The target is a DUF1934 domain-containing protein from Bacillales, or possibly one domain of it: MDSKTAGQTVQIRLHSSIQHPGQDKETHQIEALGRYVEKMGSSYLQYEEDQDGQKIQTTVKLGSDDALIMRSGAIKMRLPFSVGDDRQGEYRNNHVTFKLQVKTKVLRFIEEEMSGEFEVAYELYAEGSLLGTYELSITYSEGIK

The starting design is a 63-residue minibinder: VTRVRRTRSGRRRRRIEDLTEEIAAVLRRTARRNLEARGEDADEKKVRRRAEVLVEALYYDFN

All structures here are computed, and every statement about better or worse binding rests on a prediction for the interface, not on a measurement.

The site consists mostly of target strands and the loops between them. The binder meets it with a long N-terminal loop, two helices and a short tail. Helix 1 runs past target P21, S129, E127 and F98, while helix 2 lies against target H95, V96, F98, Y91 and H20. The tail reaches the strands around target S16, M77 and Y134. Each candidate is made from the best design so far, called the parent, and is compared with it.

The first candidate carries R3K and S9N, and its predicted binding is essentially unchanged. Both positions lie in the binder's long loop. R3 only grazes target L33 and E48, K3 has no lasting partner, and position 9 has none in either form. Binder R8 gains a salt bridge to target D52 without evident benefit, so the starting design remains the parent.

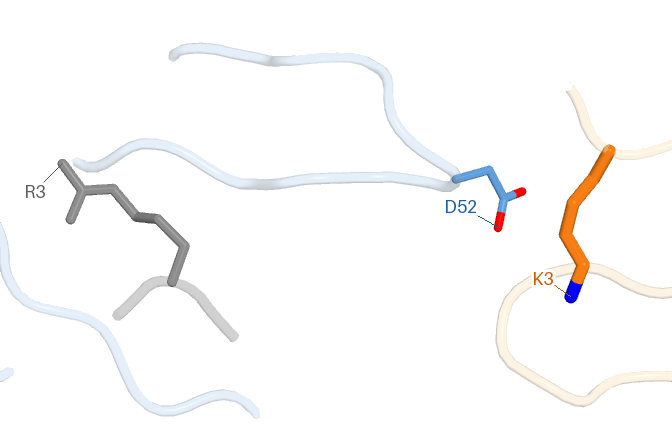
R3K near target D52, with the old binder laid onto the new pose, the old side chain in gray, the new one in orange and the target residue in blue. Only one of the repeated predictions is pictured each time, with dashes for its possible hydrogen bonds; the discussion ignores those that don't recur across predictions.

Combining T30Y with F62G is predicted to destabilize the complex severely. In the parent, T30 on helix 1 rests against target F98, and the tail's F62 sits among target M77, Y91, F98, L100, L124 and Y134. The candidate cannot be placed reliably. Glycine would leave that hydrophobic pocket empty, and tyrosine might crowd helix 1, but the two effects cannot be separated here.

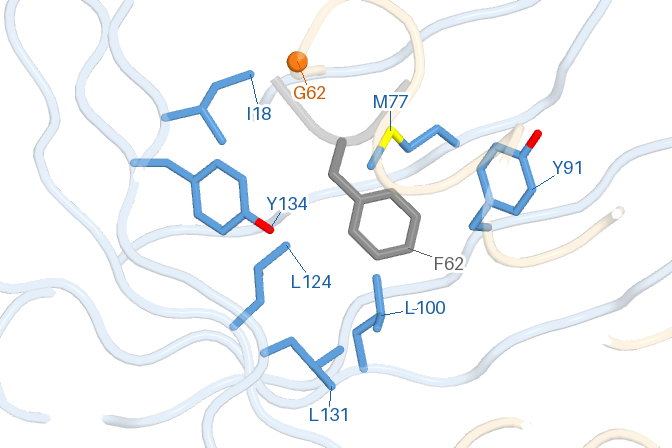
F62G laid onto the parent's pose, among target I18, M77, Y91, L100, L124, L131 and Y134.

L58M, on helix 2, comes out level in the prediction. Like leucine, methionine touches target H20 and L131, and its backbone adds a hydrogen bond to H20. Other contacts slip, including that of binder I23 with target L131. The two similarly sized nonpolar side chains appear interchangeable, and the parent stays.

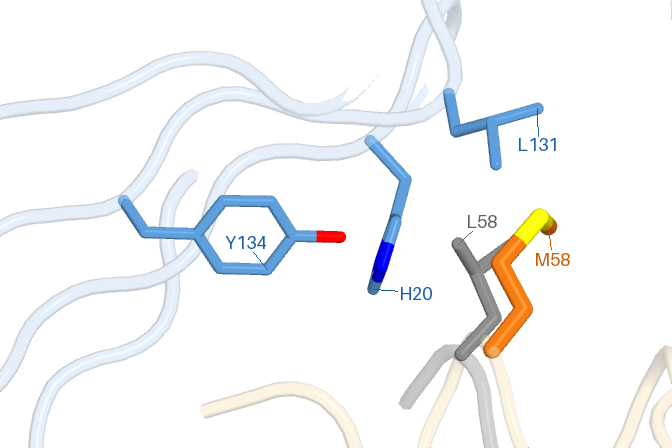
L58M beside target H20, L131 and Y134.

L27F, on helix 1, brings a large predicted loss. Either side chain contacts target F98, but helix 2 gives up ground: binder V53 leaves target V96, binder L58 leaves target H20, and binder Y59 loses its hydrogen bond to target Q23. The larger, rigid ring may disturb how the helices sit together. A mutation can keep its own contact and still cost contacts elsewhere.

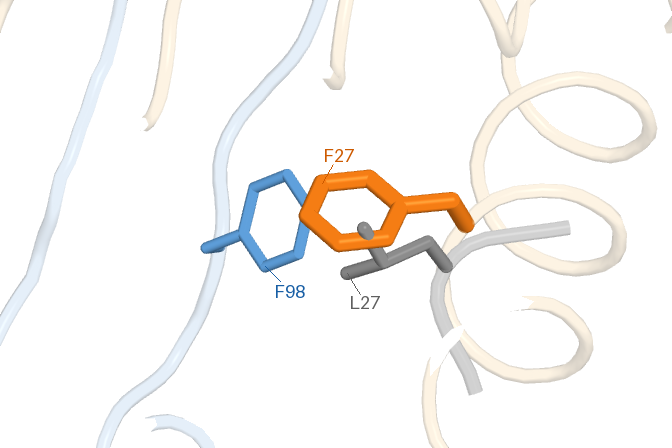
L27F next to target F98.

T30V is computed to be neutral and is not kept. Valine has nearly the shape of threonine, with a methyl in place of the hydroxyl, and it leans on target F98 just as threonine does. This suggests that the hydroxyl contributes little at this spot.

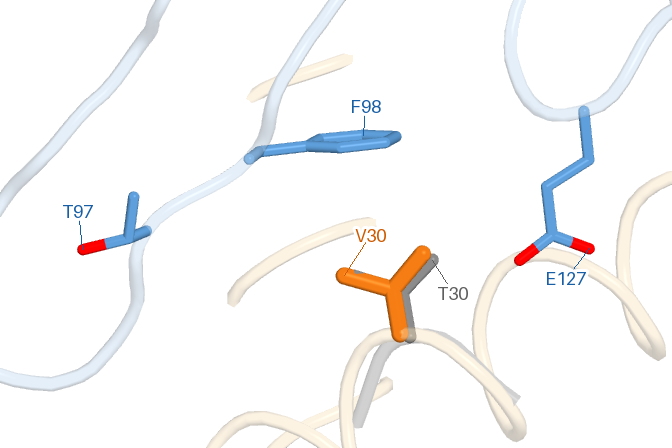
T30V with target T97, F98 and E127.

The pair R3E and F62E is expected to hurt badly, and it yields no dependable bound structure. Binder R3 is peripheral in the parent, whereas F62 is surrounded by nonpolar and aromatic target side chains. Taking a carboxylate out of water and into such a pocket is costly, making F62E the likelier cause, although the charge reversal at position 3 could contribute.

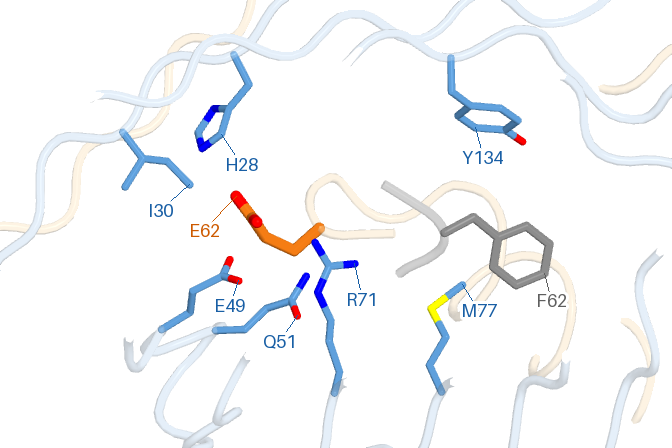
F62E laid onto the parent's pose, with target H28, I30, E49, Q51, R71, M77 and Y134.

With R6H and L58H, the candidate comes out behind in the prediction. In the binder's loop, H6 touches target H28 and removes a positive charge that lay close to target R71. Binder H58 still contacts target H20 and L131 and adds hydrogen bonds with both. These contacts look helpful and do not explain the loss. One possibility is that partly burying a polar histidine costs more than its new bonds repay.

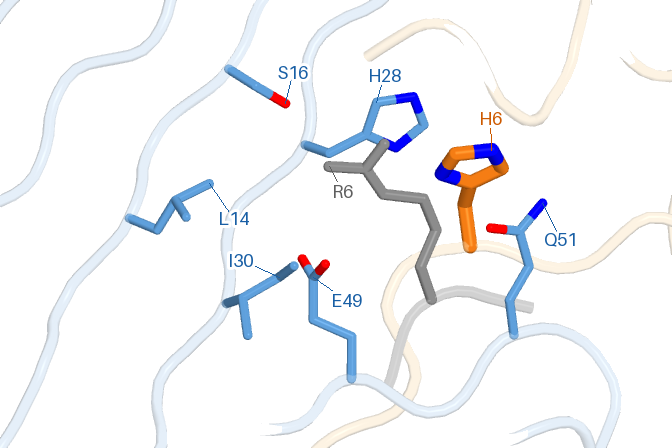
R6H among target L14, S16, H28, I30, E49 and Q51.

R29Q is computed to be unfavorable. On helix 1, R29 forms a salt bridge with target E127, while the shorter, uncharged glutamine finds no stable partner. Because this mutation is made alone, it is good evidence that the charge pair matters, even with binder R33 also engaging the same glutamate.

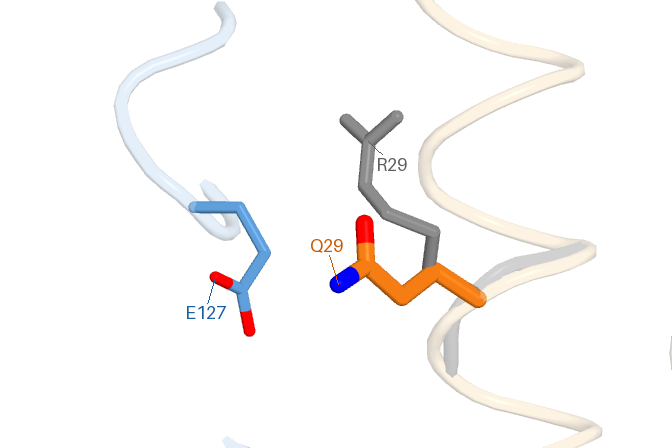
R29Q opposite target E127.

Together, R6L and V53W make no appreciable difference to predicted binding. Binder L6 removes the like-charge pairing with target R71 but only brushes target I30 and Q51. On helix 2, W53 meets target H95 where valine met target V96, and binder R50 loses its hold on both. Contacts seem to be traded with no net benefit, and neither mutation is retained.

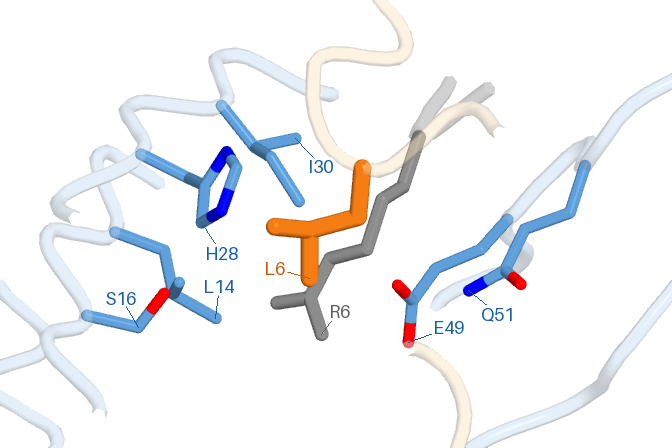
R6L among target L14, S16, H28, I30, E49 and Q51.

S9R is expected neither to help nor to hurt. Neither serine nor arginine at this loop position engages the target consistently, so the added charge apparently has nothing to pair with. The parent is still the starting design.

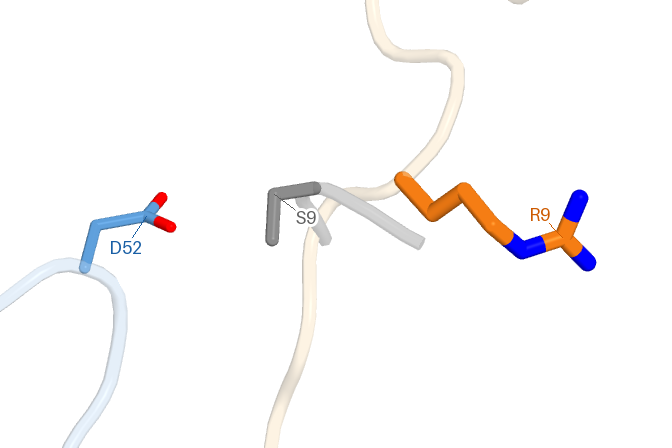
S9R and target D52.

V26Y with T30L, both on helix 1, falls far behind in the prediction. The parent's compact V26 fits against target A126 and E127, and its T30 against target F98. The candidate has no trustworthy placement from which to read new contacts. Enlarging two residues a helical turn apart may overfill this face, though either could be responsible alone.

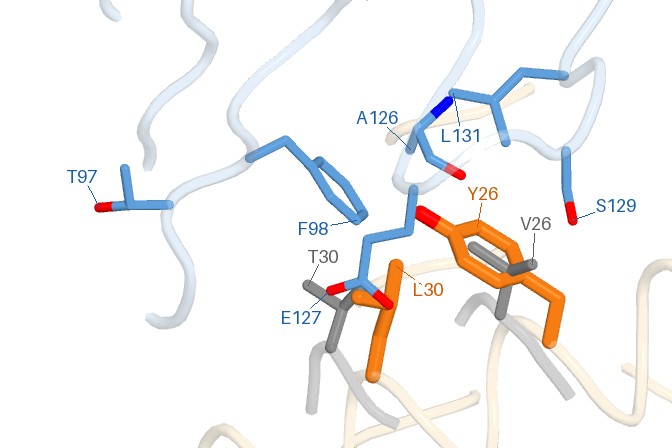
V26Y and T30L with target T97, F98, A126, E127, S129 and L131.

R38A combined with L58M leaves the predicted stability of the complex about where it was. Alanine gives up the hydrogen bonds from binder R38, on helix 1, to the backbone of target N94 and H95. Binder M58 again contacts target H20. Since L58M alone is also neutral, the arginine's bonds seem dispensable, perhaps because water replaces them readily. The pair is not carried forward.

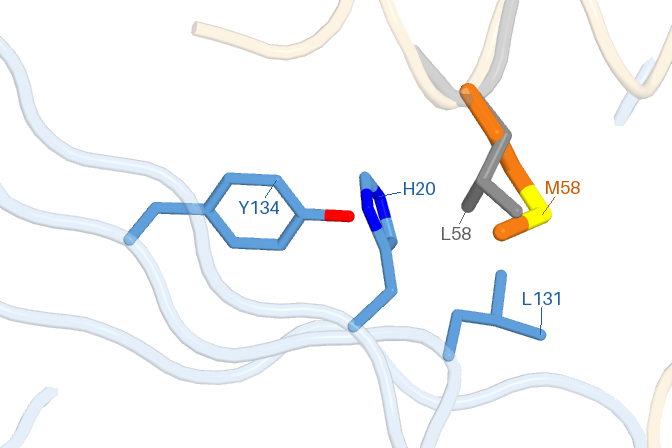
L58M with target H20, L131 and Y134.

D61Y, at the end of helix 2, is predicted to stabilize the complex. Aspartate touches target I75 and Y91 and hydrogen-bonds to the latter. Tyrosine gives up that bond but keeps both neighbors, extends to target Q51 and I56, and preserves the backbone hydrogen bond to target R71. A broad ring probably suits this partly nonpolar patch better than a small charged group. This candidate becomes the parent.

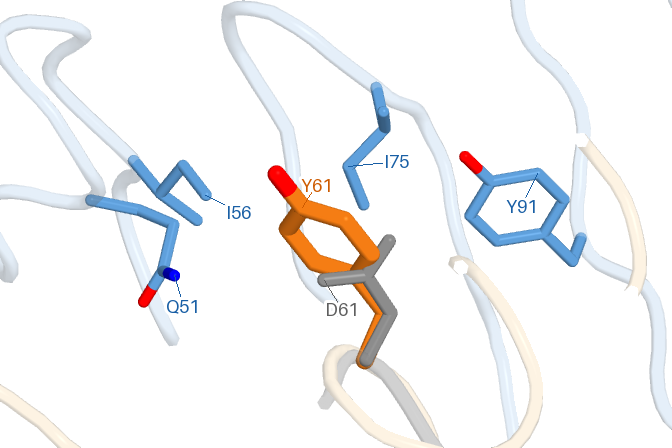
D61Y among target Q51, I56, I75 and Y91.

Adding N34Y and A57Y to the new parent produces a large predicted loss. On helix 1, N34 lies against target V96 and T97 and hydrogen-bonds to the T97 backbone. On helix 2, the small A57 abuts target Y91. The candidate's position on the target is too uncertain to interpret, but two bulky rings may not fit where the surfaces approach so closely.

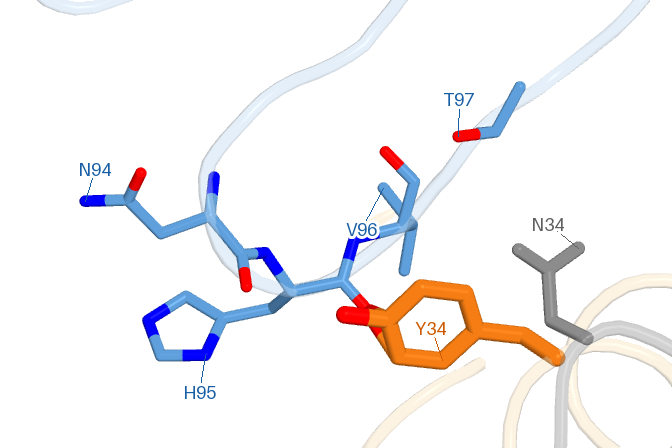
N34Y beside target N94, H95, V96 and T97.

R5S plus F62K is computed to be strongly unfavorable. Binder position 5 has little contact before or after. K62, however, leaves the pocket that phenylalanine fills and lies by target I18, H28 and Q51. The binder shifts, and its N34 and R38 lose hydrogen bonds to the backbone of target T97 and N94, respectively. The likeliest reading is that the pocket cannot accommodate a charge, though F62K is not tested alone.

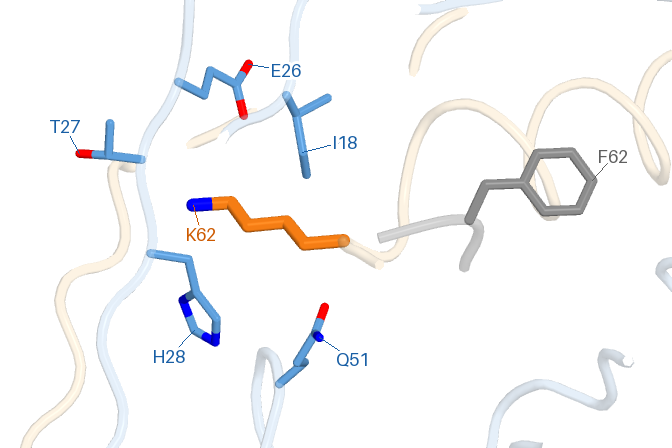
F62K with target I18, E26, T27, H28 and Q51, the old binder laid onto the new pose.

T2N with A57Y is expected to hurt. In the binder's loop, position 2 loses only a glancing contact with target E31. Binder Y57 keeps alanine's contact with target Y91, spreads onto target I75, R92 and F98, and hydrogen-bonds to target N93. The added contacts do not account for the loss. Fitting in the ring may introduce strain, a reminder that touching more of the target need not improve a design.

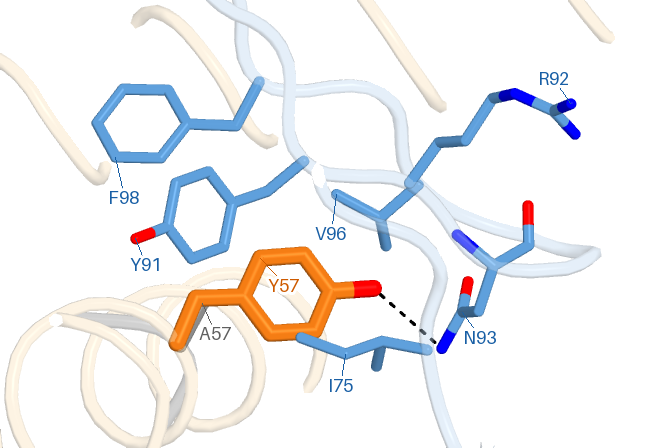
A57Y among target I75, Y91, R92, N93, V96 and F98.

L58M and Y60K, both on helix 2, give a predicted gain. Binder Y60 has no consistent partner, whereas K60 lies against target D52 and forms a salt bridge with it. Binder M58 stays on target H20 but loses the backbone hydrogen bond there and the contact with target L131. Elsewhere, binder L54 reaches target Y91, and binder N63 bonds to the backbone of target S17. As L58M is neutral on the earlier parent, the new charge pair is the likelier source, though Y60K is not isolated. Both mutations pass into the new parent.

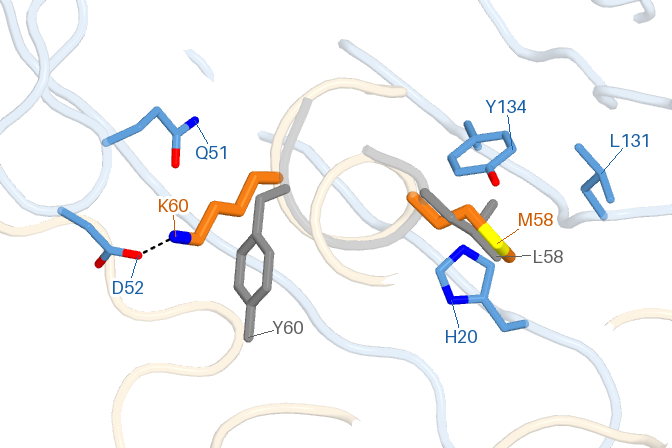
L58M and Y60K with target H20, Q51, D52, L131 and Y134.

T7E ties with this parent in the prediction and is left out. Threonine at this loop position makes no sustained contact, and glutamate merely skims target T27, H28 and Q29, none of which offers a firm positive charge.

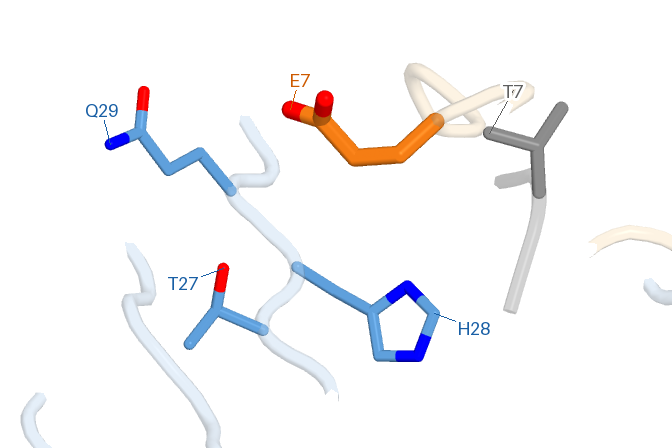
T7E near target T27, H28 and Q29.

F62Y is predicted to destabilize the complex. Tyrosine keeps the same pocket neighbors as phenylalanine and the same backbone hydrogen bond to target Y122, so no missing contact explains the result. The only chemical difference is a hydroxyl, which is probably cramped or buried without a suitable partner. The parent keeps F62.

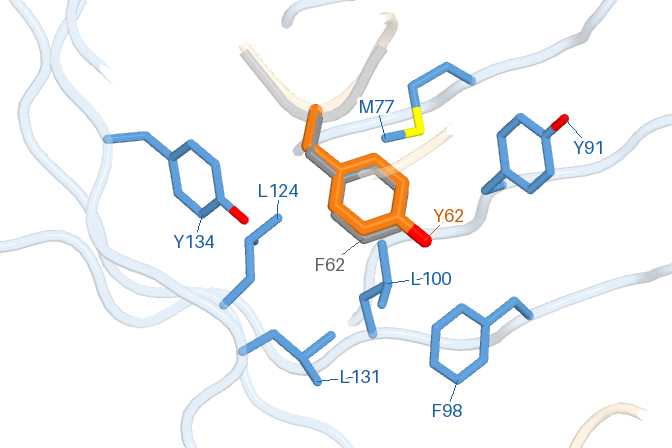
F62Y among target M77, Y91, F98, L100, L124, L131 and Y134.

The best design overall carries L58M, Y60K and D61Y. It comes out ahead of the starting design in the prediction, and its interface is modelled with confidence.

Its sequence is: VTRVRRTRSGRRRRRIEDLTEEIAAVLRRTARRNLEARGEDADEKKVRRRAEVLVEAMYKYFN

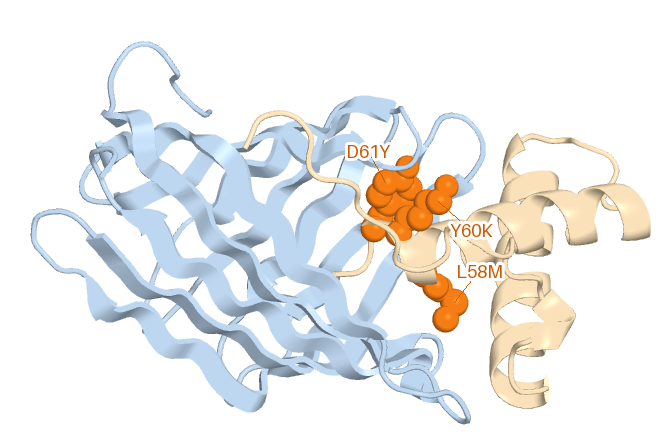
The whole final complex, with the target in pale blue, the binder in pale orange and the side chains from L58M, Y60K and D61Y as orange spheres.

Against this target, the predictions favor a binder anchored by the end of helix 2 and the tail. Binder position 62 does best with phenylalanine, in the pocket formed by target M77, Y91, F98, L100, L124 and Y134. Even tyrosine falls behind, and every candidate with glycine or a charge there falls far behind. Next to it, the predictions favor tyrosine at binder position 61, spanning target Q51, I56, I75 and Y91. They also favor positive side chains with a definite acidic partner: binder R29 for target E127 and, probably, binder K60 for target D52.

Along the helices, the predictions favor moderate size: leucine at binder position 27, threonine or valine at 30, and leucine or methionine at 58. Phenylalanine at 27 is best avoided. Extra bulk at binder positions 26, 30, 34 and 57 and histidine at 58 also look risky, although that evidence comes from paired mutations. Binder R38 appears dispensable, and the mutations tried in the long loop offer no predicted gain. What the predictions reward is a well-filled hydrophobic pocket, closely fitting helices and complementary charges around them.